# Reading mutations in a minibinder against a Clostridiaceae helix-turn-helix protein

The target is a helix-turn-helix type 11 domain-containing protein from Clostridiaceae.

Target sequence: MSKIGISLKILNILLDENIHKTDEISEKVEIPKRIVRWYINGLLEAGMYIESFTGRYGGYVLKKEYCQNNVYKLLTSKSNIKNSAT

Starting minibinder: MSEEDKNVMLLEILALMPPSVAEKIIKLKKGGSKKEIEKFLERVAKEYADDLGEFIDLTVELIREVLYQ

Here is the predicted structure of the unmutated complex.
Amino acid sequence: MSKIGISLKILNILLDENIHKTDEISEKVEIPKRIVRWYINGLLEAGMYIESFTGRYGGYVLKKEYCQNNVYKLLTSKSNIKNSAT
Amino acid sequence: MSEEDKNVMLLEILALMPPSVAEKIIKLKKGGSKKEIEKFLERVAKEYADDLGEFIDLTVELIREVLYQ
Repeated sequence: MSKIGISLKILNILLDENIHKTDEISEKVEIPKRIVRWYINGLLEAGMYIESFTGRYGGYVLKKEYCQNNVYKLLTSKSNIKNSAT
Repeated sequence: MSEEDKNVMLLEILALMPPSVAEKIIKLKKGGSKKEIEKFLERVAKEYADDLGEFIDLTVELIREVLYQ
């Protein structure tokens, strides 16, 4: 599975905004826990707001409300320019 | 899938693709015809099918939604 596919699969797991333990993500995506952490760092760099928890209950939770979405806003803005006749 | 979910997924997708893809989307949104938009979506699907895997249909549909809004 490519880097894009793995990143999207992890993100898809996190979309419910529940805490997901690193072991759970590792098992579902079928990659080592260390590599899961690497992909989480990539999501953070893309503008995702993910809280991480260390220790025996360690895991991740996405907070969609705080995600950086400037690129998406530019692409999905309700522009005054419509693309086709309606 | 909620609008927030779509926004988050599309953000990651575009972060992982070449910047030229986002630039083309912006250009087509400004003035692309339906024919030009659908040709572009077909090309994205072909070029990124292996990279996107199970997410290829979602990607095409998210970009289509952006272009026709």

Every structure and binding effect described here is a computed prediction, not a measurement.

## D5E

Q: Would you be able to tell me whether D5E damages the interface between this binder and the target?

A: Yes, predicted binding suffers. Asp5, in the binder's first helix, rests against target Leu15 and forms a salt bridge with target Lys64. Glutamate keeps the charge, yet the variant cannot be placed reliably, perhaps because the extra methylene misplaces the carboxylate. The starting design remains the parent sequence, the best so far, on which each variant is built and against which it is judged.

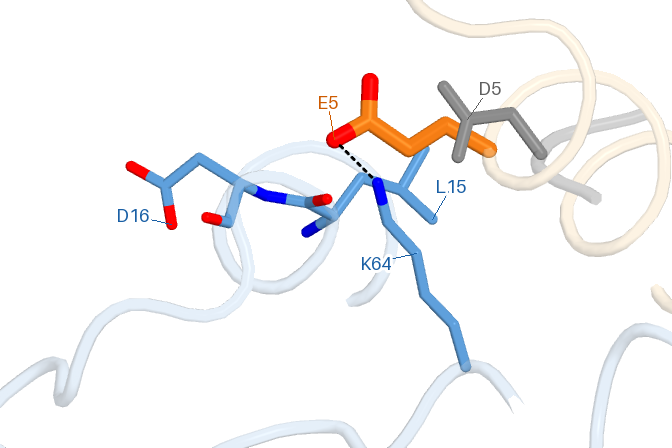
D5E, with the old side chain in gray, the new one in orange, and target Leu15, Asp16 and Lys64 in blue. In every panel, a dashed line is a polar contact in that particular model; the description keeps to bonds found in a majority of the models.

## L11Y

Q: With L11Y, is binding lost?

A: Yes, modelled binding declines sharply. Binder Leu11, in the first helix, lies against target Met48 and Asn69, whereas tyrosine yields no dependable complex. Its rigid ring and hydroxyl may be more than this site can accommodate. Leucine stays.

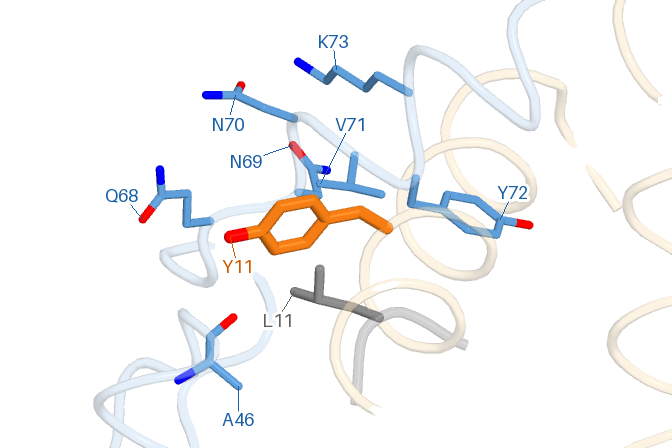
L11Y laid onto the parent's pose, near target Gln68, Asn69 and Tyr72.

## L52R

Q: Does L52R favour binding or disfavour it?

A: It strongly disfavours it in the prediction. Leu52, in the binder's third helix, makes a hydrophobic contact with target Ile4. Arginine leaves the binding mode uncertain, plausibly because it brings a charge into nonpolar surroundings. We keep the parent sequence.

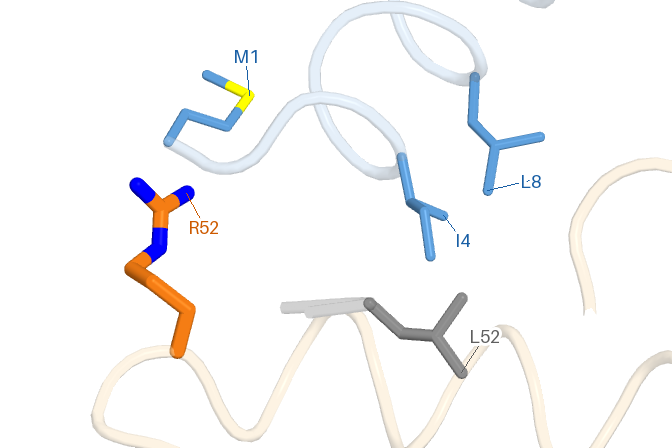
L52R overlaid on the parent's pose, with target Met1, Ile4 and Leu8.

## M9E

Q: Does M9E improve binding, or is it a liability?

A: It's predicted to be a serious liability. Met9, in the binder's first helix, nestles among target Leu8, Leu11 and Leu15. No convincing complex emerges with glutamate, whose carboxylate would presumably give up water and get nothing back from the leucines. Met9 stays.

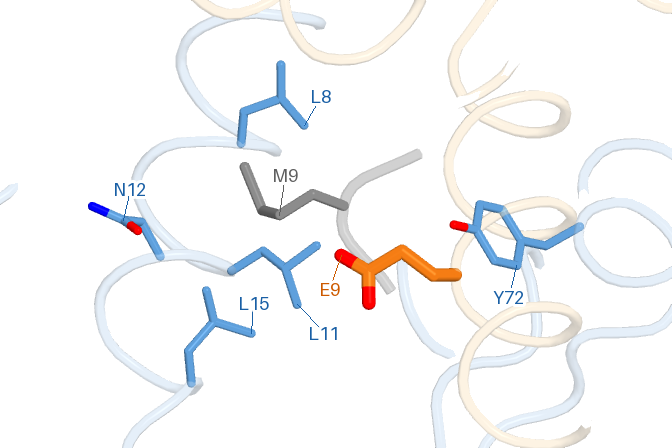
M9E on the parent's pose, beside target Leu8, Leu11 and Leu15.

## L67Q

Q: Can you tell me whether L67Q damages the interface?

A: Yes, binding is expected to suffer badly, and the variant has no trustworthy placement. Leu67, in the binder's fourth helix, has no consistent contact with the target, so contacts don't explain this. It may help hold the binder's own fold together. The mutation is dropped.

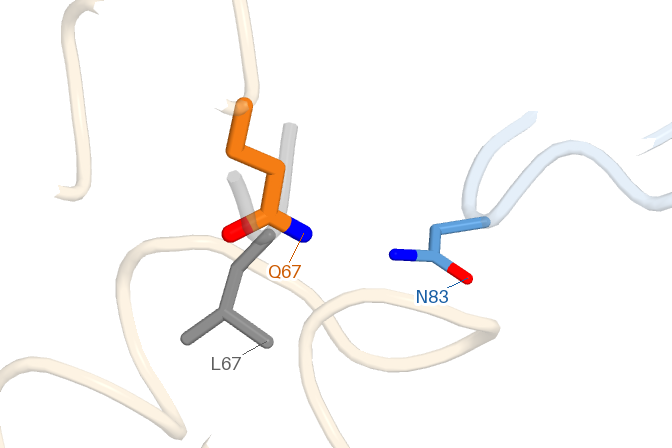
L67Q superimposed on the parent's pose, with target Asn83.

## E4D

Q: With E4D, is binding lost?

A: No, the prediction shows a gain. At binder position 4, in the first helix, glutamate and aspartate both lean on target Lys64. The shorter acid may have less freedom to lose beside the lysine, though the unchanged contact doesn't settle the reason. E4D joins the parent sequence.

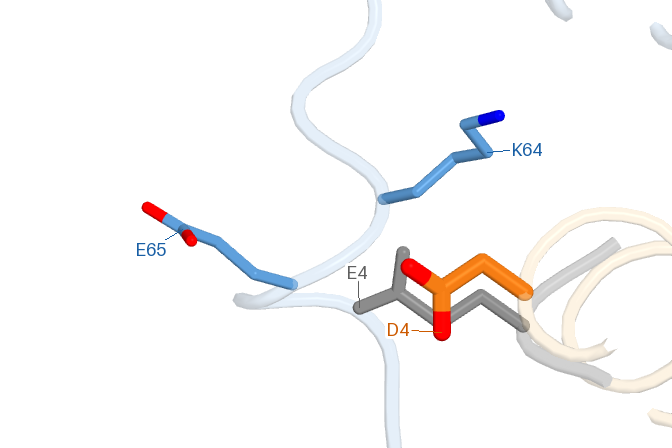
E4D beside target Lys64 and Glu65.

## I13P

Q: Does I13P favour binding or disfavour it?

A: It heavily disfavours modelled binding. Binder Ile13 meets target Leu8, and with proline the complex becomes uncertain. Proline lacks the backbone NH needed for helical hydrogen bonding, so it may distort the first helix as well as remove hydrophobic bulk. Ile13 is retained.

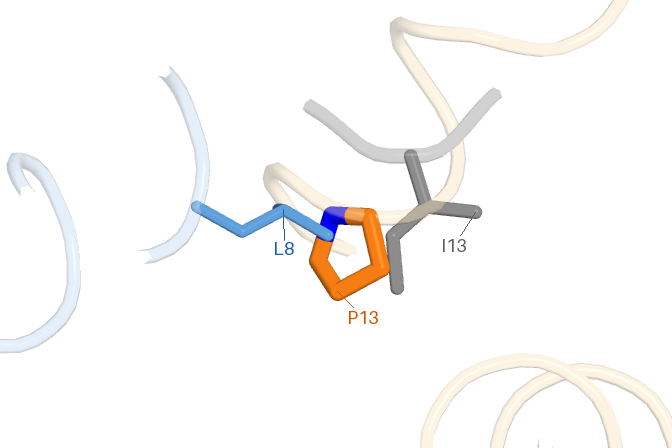
I13P laid onto the parent's pose, next to target Leu8.

## L11M

Q: Does L11M improve binding, or is it a liability?

A: It improves predicted binding. In the current parent sequence, binder Leu11 touches target Gly47, Met48, Cys67 and Gln68. Methionine gives up Gly47, keeps the others, and adds Asn69 and Tyr72. A differently shaped hydrophobic side chain of similar size seems to suit this surface better. L11M is carried forward.

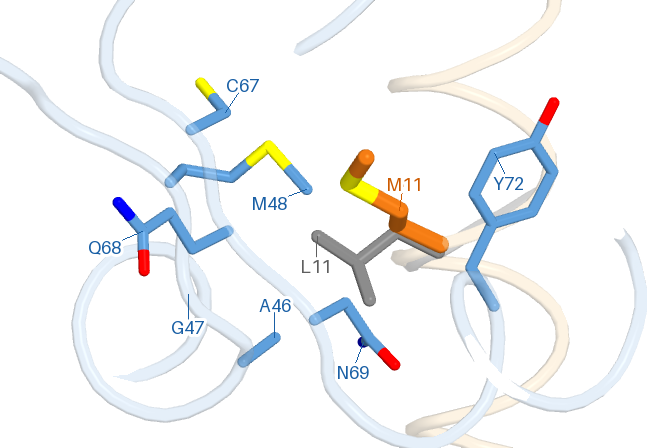
L11M among target Gly47, Met48, Cys67, Gln68, Asn69 and Tyr72.

## M9Q

Q: Would you say that M9Q damages the interface?

A: Yes, computed binding suffers greatly. Binder Met9 still sits against target Leu8, Leu11 and Leu15, while glutamine gives no reliable arrangement. Since a neutral amide fares badly too, polarity rather than charge alone is the likely trouble on this leucine patch. We keep methionine.

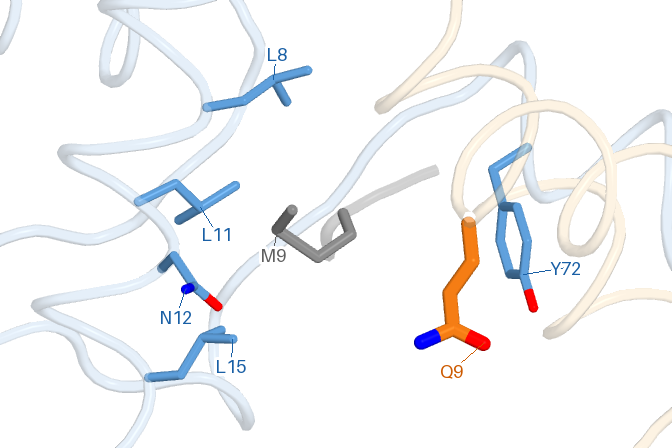
M9Q overlaid on the parent's pose, with target Leu8, Leu11 and Leu15.

## L52K

Q: With L52K, is binding lost?

A: Yes, predicted binding falls steeply. Binder Leu52 now only grazes target Ile4 and Leu8, yet lysine, like arginine, leaves the complex unresolved. Such light contact hardly accounts for the effect, so the leucine may also support the binder's own packing. Leu52 stays.

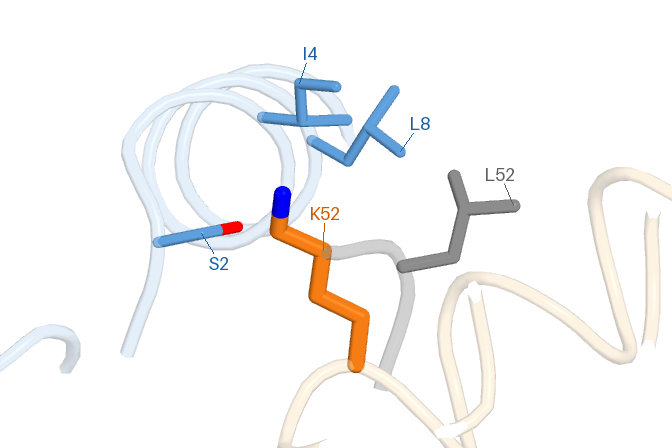
L52K on the parent's pose, near target Ser2, Ile4 and Leu8.

## M11D

Q: Does M11D favour binding or disfavour it?

A: It's expected to disfavour it severely. Binder Met11 spans target Met48, Cys67, Gln68, Asn69 and Tyr72, but the aspartate variant finds no credible fit. A short, charged side chain would probably underfill the site and be costly to bury. The parent sequence stands.

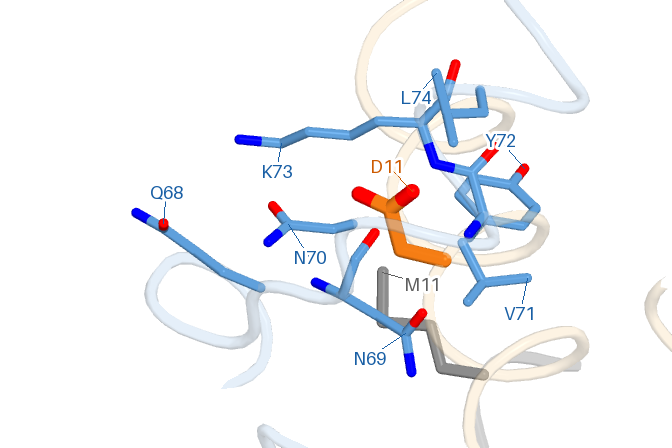
M11D superimposed on the parent's pose, by target Gln68, Asn69 and Tyr72.

## M11I

Q: Does M11I improve binding, or is it a liability?

A: Neither; it's about neutral in the prediction. Isoleucine touches the same target residues as methionine, from Met48 to Tyr72, suggesting that medium-sized hydrophobic bulk matters more than the sulfur. Elsewhere, the hydrogen bond between the backbones of binder Asp51 and target Gly5 is lost, with no evident net cost. With nothing gained, Met11 stays.

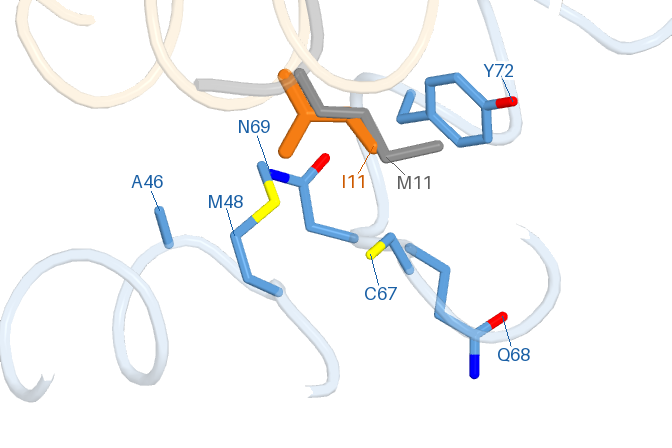
M11I among target Met48, Cys67, Gln68, Asn69 and Tyr72.

## M11S

Q: Could you tell me whether M11S damages the interface?

A: Yes, modelled binding is much poorer. Where binder Met11 bridges target Met48 and the stretch from Cys67 to Tyr72, serine produces no well-defined complex. It is uncharged, but probably too small and polar to fill the space. The variant is set aside.

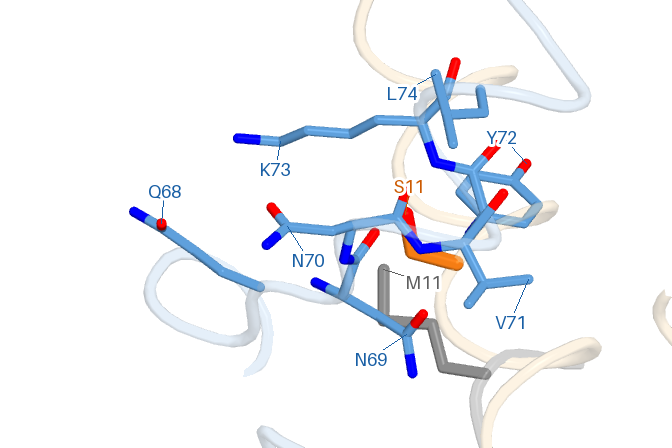
M11S laid onto the parent's pose, with target Gln68, Asn69 and Tyr72.

## I25V

Q: With I25V, is binding lost?

A: No, computed binding strengthens. Ile25, in the binder's second helix, contacts target Leu75, and valine does the same with one carbon fewer. Elsewhere, binder Leu16 picks up target Ser7 and Leu8, so the smaller side chain may let the binder settle a little differently. I25V enters the parent sequence.

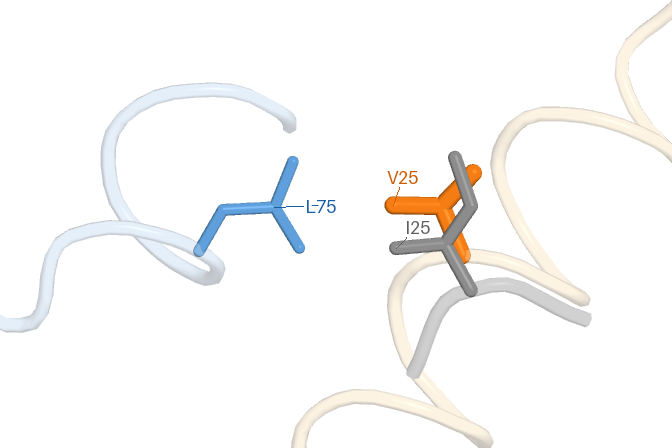
I25V next to target Leu75.

## I13R

Q: Does I13R favour binding or disfavour it?

A: It greatly disfavours predicted binding. Binder Ile13 lies on target Leu8, and the arginine variant cannot be positioned with confidence. Arginine, unlike proline, is comfortable in a helix, so the two results together point to a need for hydrophobic packing here. Ile13 stays.

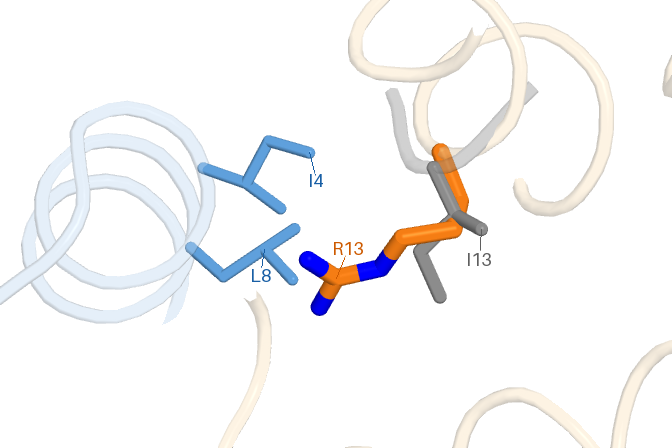
I13R overlaid on the parent's pose, near target Ile4 and Leu8.

## A22L

Q: Does A22L improve binding, or is it a liability?

A: It's a liability in the prediction. Ala22, in the binder's second helix, touches target Val71, but the larger leucine makes no lasting target contact. Binder Asn7 also loses its hydrogen bond to target Tyr72. Binder Met11 gains target Gly47 while losing its Tyr72 contact and a backbone hydrogen bond to Asn69. The added bulk seems to nudge the interface out of alignment, and we keep alanine.

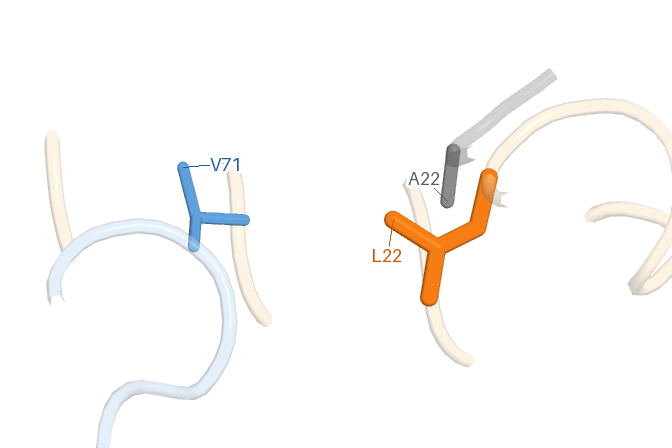
A22L beside target Val71.

## D51T

Q: Would you be able to tell me whether D51T damages the interface?

A: Yes, binding is predicted to suffer heavily. Asp51, in the binder's third helix, makes a backbone hydrogen bond with target Ser2 and touches target Ile4. With threonine, no clear binding mode appears. Its branching may disturb the local backbone, or the negative charge may be missed near the start of a target helix. Asp51 is retained.

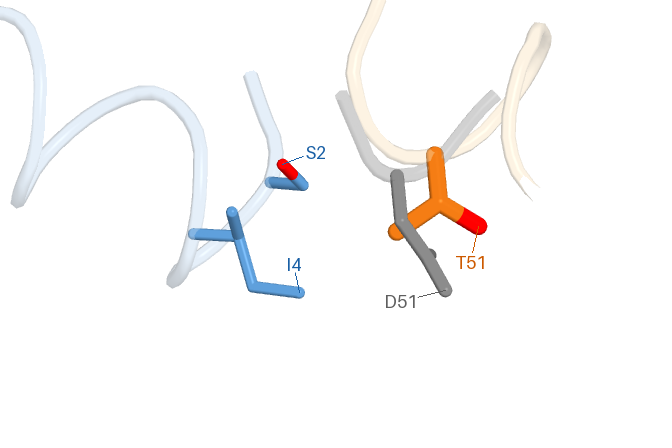
D51T on the parent's pose, with target Ser2 and Ile4.

## E12A

Q: With E12A, is binding lost?

A: No, there is a large predicted gain. Glu12, in the binder's first helix, holds a charged side chain against target Leu8, Leu11 and Leu43, whereas alanine touches target Met48. Binder Leu14 gains target Leu75, binder Asp51 now nestles against target Ser2, and binder Leu16 trades target Ser7 and Leu8 for Ala46. Binder Met11 loses its packing against target Asn69. The likeliest benefit is the removal of a carboxylate from hydrophobic surroundings. E12A is kept.

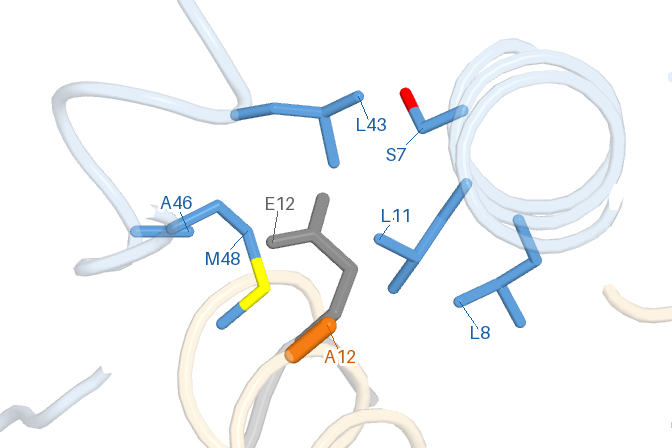
E12A among target Leu8, Leu11, Leu43, Ala46 and Met48.

## E4D, L11M, E12A and I25V together

The best design carries these four mutations. Its predicted binding is far better than that of the starting design, and its interface is modelled with confidence.

Final sequence: MSEDDKNVMLMAILALMPPSVAEKVIKLKKGGSKKEIEKFLERVAKEYADDLGEFIDLTVELIREVLYQ

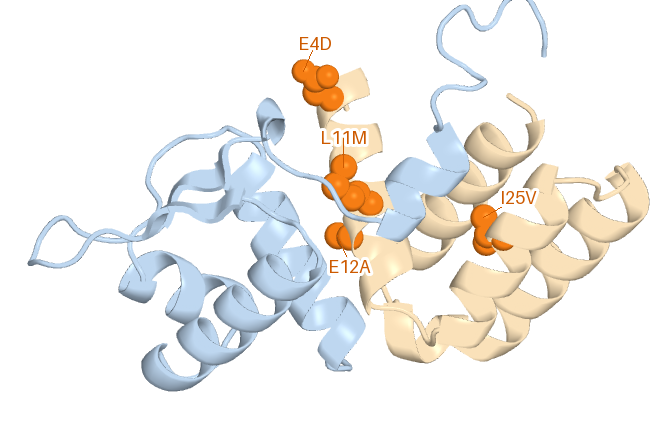
The whole final complex, with the target in pale blue, the binder in pale orange, and the side chains changed by E4D, L11M, E12A and I25V as orange spheres.

## What does this target want from a binder?

The predictions favour a first helix that presents a hydrophobic face. Binder Val8, Met9 and Ile13 together cover target Leu8, Leu11 and Leu15. Binder position 11 does best with a medium-sized nonpolar side chain, methionine or isoleucine, between target Met48 and Tyr72. At binder position 12, alanine is much preferred to glutamate.

On one flank, binder Leu14, Val25 and Ile26 gather around target Leu75, and smaller side chains are favoured at two second-helix positions: valine over isoleucine at 25 and alanine over leucine at 22. On the other, binder Leu52 meets target Ile4, and binder Phe55 covers target Leu8, Lys9 and Asn12.

Polar residues suit the places where the target offers partners. The predictions prefer aspartate to glutamate at binder positions 4 and 5, beside target Lys64, and to threonine at 51, beside target Ser2 and Gly5. Binder Asn7 hydrogen-bonds to target Tyr72, although its role, like those of binder Val8, Leu14, Ile26 and Phe55, rests on modelled contacts alone.

The predictions argue against polar or charged replacements at binder positions 9, 11, 13 and 52, tyrosine at 11 and proline at 13. They also favour leucine over glutamine at binder position 67, a reminder that a residue can matter without steadily touching the target.